# Tuning an antibody Fv against a Carboxylicivirga SRPBCC protein

A helical tyrosine stood out in this binding site, with a phenylalanine, an arginine and a tryptophan of the starting antibody gathered around it. It belonged to the target, an SRPBCC domain-containing protein from Carboxylicivirga.

Target sequence: MKVEAIITQQIFNCSSARIWEAITKVDEMRQWFFNNIPDFKAEPGFETQFMVDAGERQFMHLWRIIEVEKLKLIKYHWSYEDYTGVGFVTFKIEEKETYTTLIVISEGMGSFEPKVPEFSRESCQGGWNYFIKEQLKSYLATS

Starting Fv: VH: QITLKESGPTLVKPTQTLTLTCTVSGFSLAAFAFHWIRQPPGKALEWLGVISLDDKKRYNAAFMSRLTITKDNSKNQVVLTMNNMDPVDTATYYCARSAWDMTLVDYWGQGTLVTVSS VL: DIQMTQSPSSLSASVGDRVTITCKASQDINNKLAWYQQKPGKAPKLLIYDASHRQTGVPDRFSGSGYGTDFTFTISSLQPEDIATYFCQQYYSYPRTFGQGTKLEIK

All structures and binding effects described here were computed, not measured. Antibody residues carry H: for the heavy chain or L: for the light chain, target residues have no prefix, and numbering runs sequentially along each chain.

The tyrosine, Tyr130, lay near Phe131 and Glu134. Elsewhere, CDR-H2 met a target loop bearing Glu56 and Arg57, while the light chain covered Asn35. Each variant was built on, and compared with, the best design so far, called the baseline.

## The CDR-H2 and CDR-L2 flanks

H:D54M replaced a CDR-H2 aspartate that formed a salt bridge with Arg57 and rested against Pro117. The variant was a poorer predicted binder than the start. It could not be placed reliably on the target, so its contacts were unknown, but losing the charge that complemented Arg57 was a plausible cause.

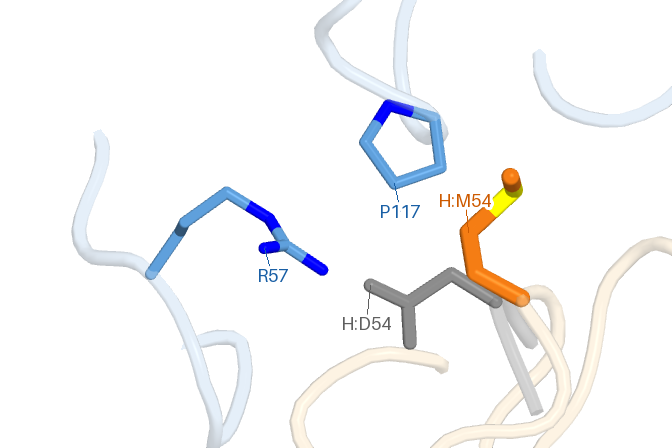
H:D54M laid onto the earlier design's pose near Arg57 and Pro117, with the old side chain gray, the new one orange and target residues blue. The close-ups each come from a single predicted structure, whose polar contacts are dashed; some don't hold up in repeat predictions, and the text doesn't count them.

In CDR-L2, L:H53F changed a histidine that hydrogen-bonded to the Arg30 backbone and touched Gln31 and Asn35. This gave a better predicted binder, which became the baseline. The phenylalanine kept only the Asn35 contact, while L:Thr56 gained one with Ser138. A nonpolar ring may have let the loop settle more favorably, outweighing the lost hydrogen bond.

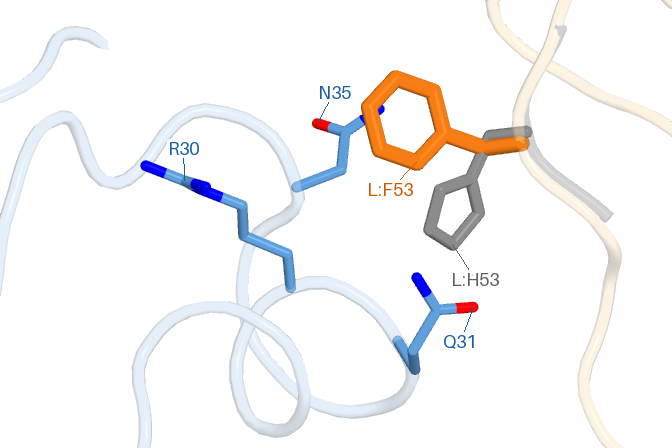
L:H53F beside the target's Arg30, Gln31 and Asn35.

## CDR-H3 and neighboring CDR-H1

H:T103H put histidine in place of a CDR-H3 threonine that only grazed Asp53 and Gly55. Predicted binding was poorer. The histidine lay against Asp53 and hydrogen-bonded to its side chain and backbone, but H:Ala31 lost contact with Ser123, and L:Thr56 with Trp32. Accommodating the ring probably cost more across the interface than it returned locally.

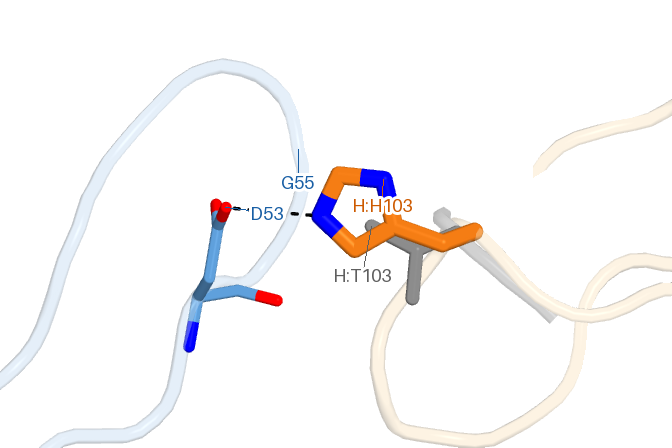
H:T103H with the target's Asp53 and Gly55.

H:A31S added a hydroxyl to a CDR-H1 alanine nestled against Ser123 and Gly126. The result was a poorer predicted binder, although the serine still touched Gly126 and made hydrogen bonds to the backbone of Glu122 and Ser123. A hydroxyl must shed water to enter an interface, and these bonds may not have repaid that cost.

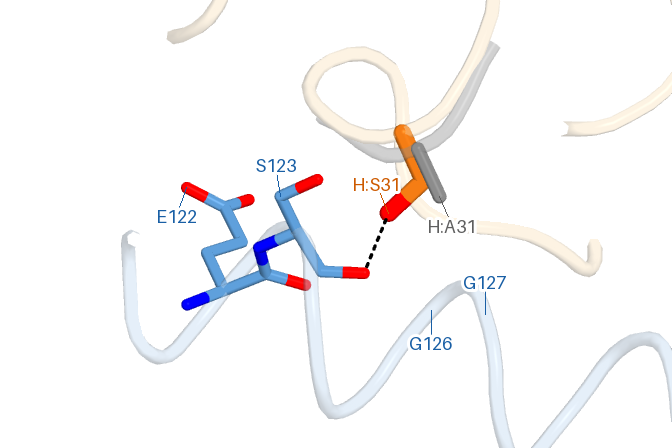
H:A31S near Glu122, Ser123, Gly126 and Gly127.

The CDR-H3 mutation H:V105I enlarged a valine that had no consistent contact with the target. It produced a far poorer predicted binder, for which no dependable binding arrangement emerged. Contacts did not explain this, though the extra carbon might have disturbed packing at the base of the loop.

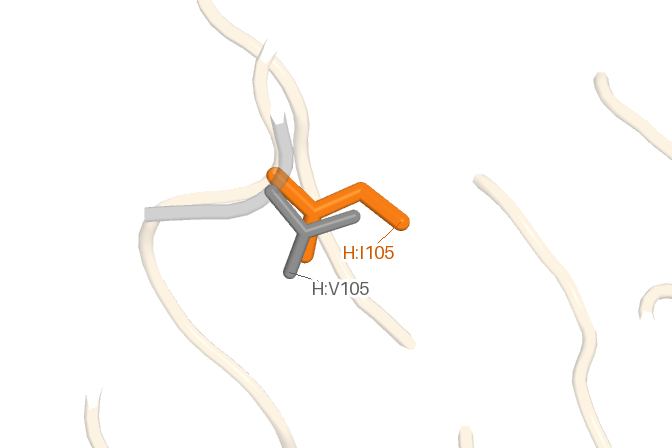
H:V105I, with no target residue close enough to be drawn.

H:M102R exchanged a CDR-H3 methionine lying against Ala54 and Gly55 for arginine. The variant was a better predicted binder, and the mutation joined L:H53F in the baseline. In place of the methionine's loop contacts, the arginine formed a hydrogen bond to Tyr130. A long side chain with a hydrogen-bonding tip apparently suited this spot better than a hydrophobic one.

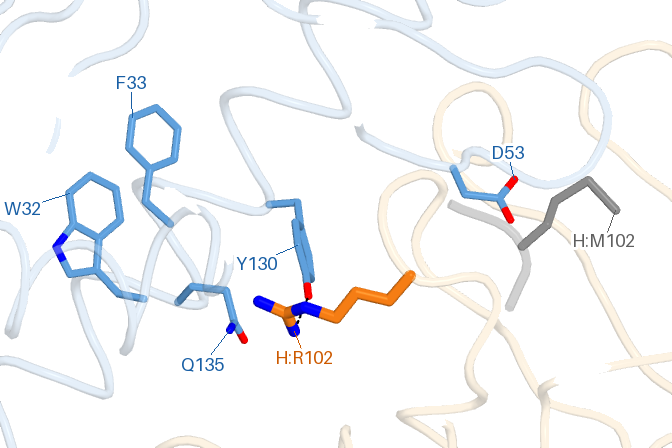
H:M102R, with the old binder laid onto the new pose, among Trp32, Phe33, Asp53, Tyr130 and Gln135.

H:R102S then swapped that arginine, bonded to Tyr130, for serine. This made a poorer predicted binder, so arginine stayed. The serine merely brushed Asp53, suggesting that polarity was of little use here without the length to reach Tyr130.

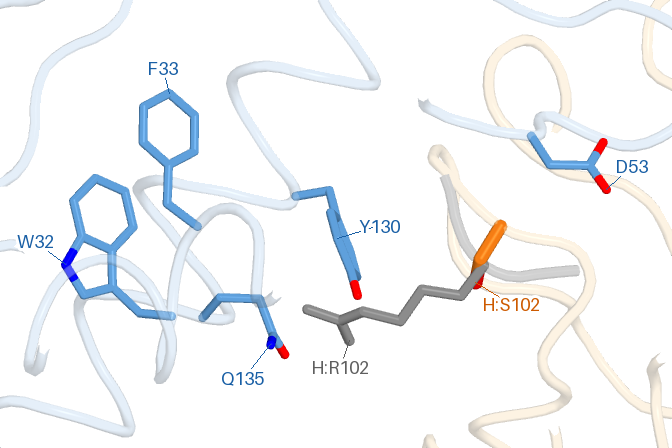
H:R102S among Trp32, Phe33, Asp53, Tyr130 and Gln135.

Next door, H:D101A trimmed an aspartate that leaned on Phe131. Predicted binding was essentially unchanged, and the baseline kept aspartate. Alanine preserved the Phe131 contact, while new hydrogen bonds linked H:Trp100 to Ser123 and H:Arg102 to the backbone of Trp32 and Phe33. The carboxylate seemed dispensable in this setting, or else the neighbors made up for its loss.

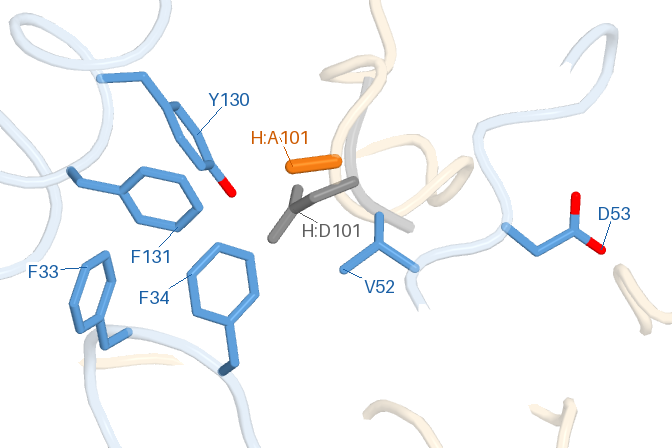
H:D101A with Phe33, Phe34, Val52, Asp53, Tyr130 and Phe131.

## The edges at Glu122 and Asn35

H:S28N altered a CDR-H1 serine that, in this baseline, lightly touched Glu122 and Gly126. The asparagine variant came out as a poorer predicted binder. It retained just a faint contact with Glu122, a difference too small to explain the result clearly.

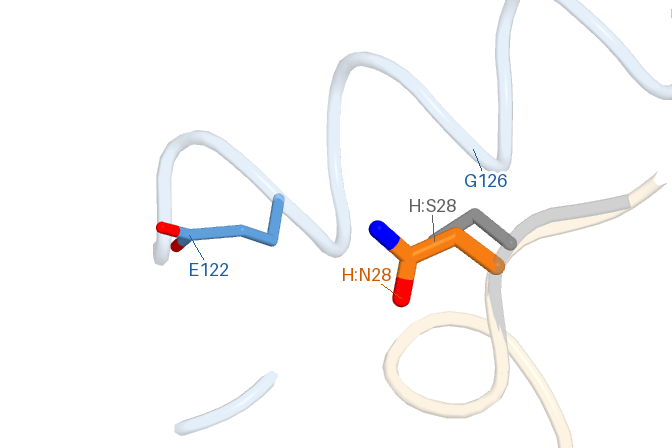
H:S28N next to the target's Glu122 and Gly126.

Further along that loop, H:A30T introduced threonine where alanine sat against Glu122. A poorer predicted binder resulted. Threonine touched the same residue, so the contacts offered no explanation, although a branched side chain may have been awkward so close to the helix.

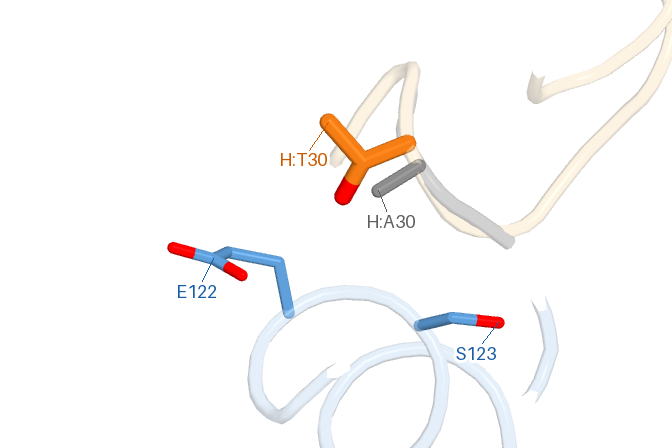
H:A30T alongside Glu122 and Ser123.

On the light chain, L:D50H replaced the CDR-L2 aspartate that hydrogen-bonded to Asn35. The variant was predicted to bind more poorly, even though histidine also bonded to Asn35. A compact, charged carboxylate may have been the better partner for that amide, since hydrogen bonds to the same residue need not be equally favorable.

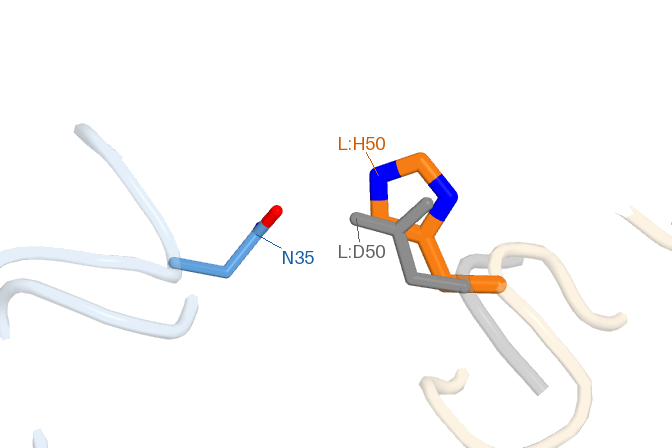
L:D50H with the target's Asn35.

## The helical face from Glu118 to Glu134

H:R97Y placed tyrosine at the start of CDR-H3, where arginine formed a salt bridge with Glu134. This was a far poorer predicted binder. The tyrosine only skimmed Tyr130, and L:Thr56 lost its hydrogen bond to Ser138. H:Asp106 gained a hydrogen bond to Tyr130 and no longer sat near the like-charged Glu134, but these gains apparently could not replace the salt bridge.

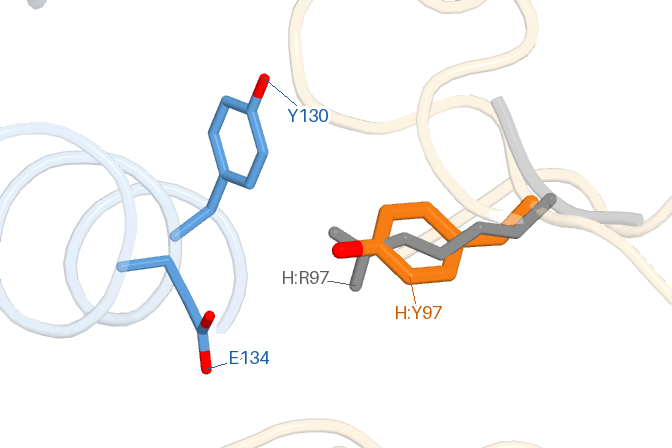
H:R97Y near Tyr130 and Glu134.

In CDR-H2, H:L53S shortened a leucine that rested on Glu118 in the baseline. Predicted binding became far poorer. Serine found no lasting target contact, and the distant bond between L:Thr56 and Ser138 disappeared. The leucine's nonpolar bulk probably helped seat the whole Fv.

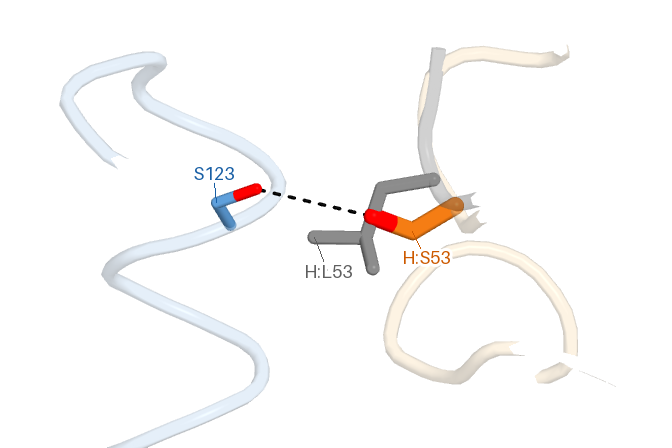
H:L53S near Ser123, with the old binder laid onto the new pose.

## CDR-H3 around Tyr130 and Phe131

H:D101K reversed the charge of the aspartate lying against Phe131. The lysine variant proved a poorer predicted binder. It touched both Phe34 and Phe131, and H:Trp100 and H:Arg102 gained the same hydrogen bonds as with alanine. Because alanine was tolerated, the likely problem was a long, positive side chain among aromatic rings and beside H:Arg102.

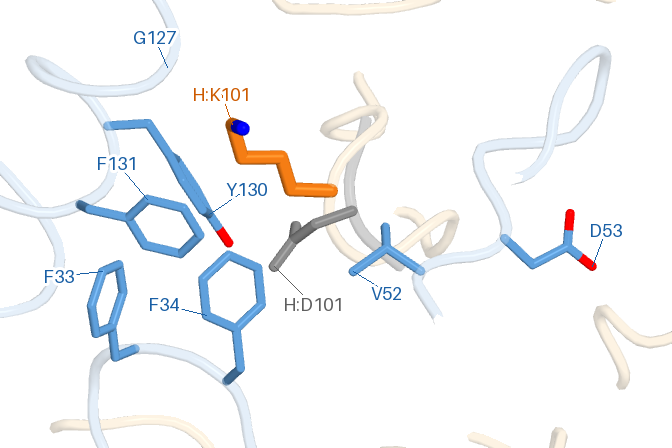
H:D101K amid Phe33, Phe34, Val52, Asp53, Gly127, Tyr130 and Phe131.

H:D101I made the same Phe131-facing position hydrophobic. It was neither a better nor a poorer predicted binder, so aspartate remained. Isoleucine held the Phe131 contact, and H:Arg102 gained a hydrogen bond to the Phe33 backbone. The position seemed to accept acidic or nonpolar side chains without rewarding added hydrophobic bulk.

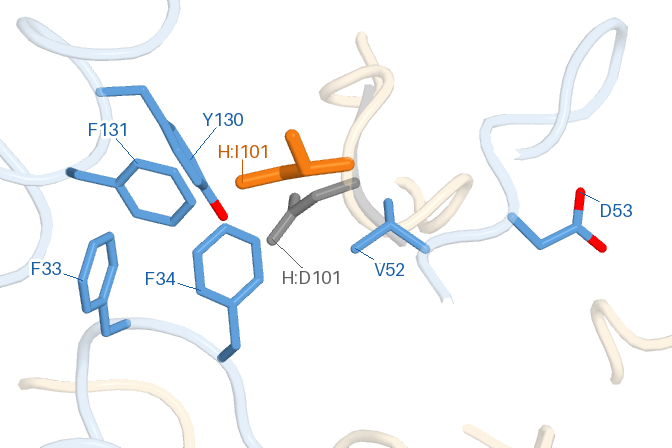
H:D101I amid Phe33, Phe34, Val52, Asp53, Tyr130 and Phe131.

H:S98Q lengthened a CDR-H3 serine that made no persistent contact with the target. The variant was a far better predicted binder and became the baseline. Glutamine itself scarcely reached Ala54, but H:Trp100 now lay against Gly127 and H:Asp101 hydrogen-bonded to Tyr130, while H:Ala30 left Glu122. The benefit was probably indirect, with glutamine supporting a loop shape that fitted the helix more closely.

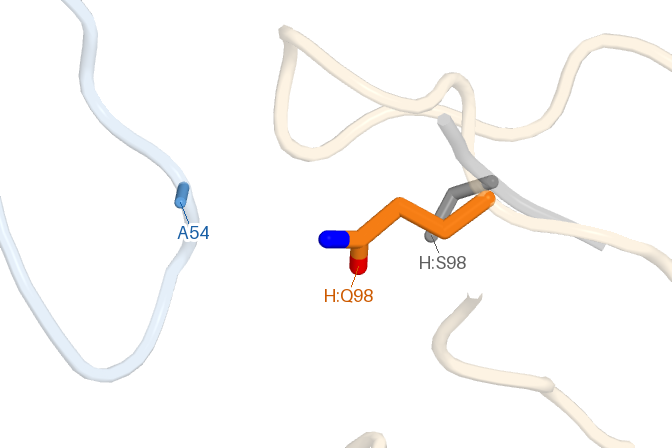
H:S98Q with the target's Ala54.

## The interface as a whole

The best design combined L:H53F, H:M102R and H:S98Q. It was a far better predicted binder than the start, and its interface was modelled with confidence.

Final Fv: VH: QITLKESGPTLVKPTQTLTLTCTVSGFSLAAFAFHWIRQPPGKALEWLGVISLDDKKRYNAAFMSRLTITKDNSKNQVVLTMNNMDPVDTATYYCARQAWDRTLVDYWGQGTLVTVSS VL: DIQMTQSPSSLSASVGDRVTITCKASQDINNKLAWYQQKPGKAPKLLIYDASFRQTGVPDRFSGSGYGTDFTFTISSLQPEDIATYFCQQYYSYPRTFGQGTKLEIK

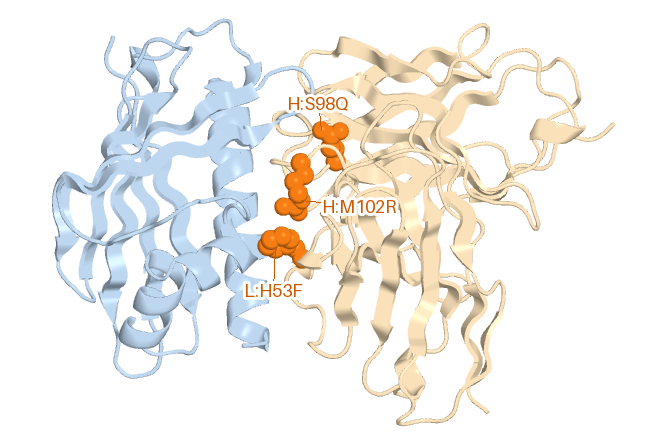
The whole final complex, with the target pale blue, the binder pale orange and side chains that differ from the start as orange spheres.

At the center, the predictions favored a binder that surrounded Tyr130, with H:Phe32 and H:Trp100 against it and H:Asp101 and H:Arg102 hydrogen-bonded to it. The two aromatic residues were never varied, so their role rested on the modelled structure alone. Arginine was preferred to methionine or serine at H:102, and glutamine to serine at H:98. Alanine and isoleucine were tolerated at H:101, but were tried only before glutamine arrived and the aspartate engaged Tyr130.

Around that center, the predictions favored complementary charges: H:Arg97 opposite Glu134 and H:Asp54 opposite Arg57, accompanied by the untested pairing of H:Arg58 with Glu56. They also favored leucine's bulk at H:53, near Pro117 and Glu118. On the light chain, Asn35 was best met by aspartate at L:50 and phenylalanine at L:53, while L:Thr56 bonded to Ser138.

The changes to avoid, by the same predictions, were removing the salt bridges to Glu134 or Arg57, shrinking H:Leu53 or H:Arg102 to serine, and placing lysine at H:101. At H:Ser28, H:Ala30, H:Ala31, H:Thr103 and especially H:Val105, the smaller residue was favored over the larger one tried, even where the replacement added hydrogen bonds.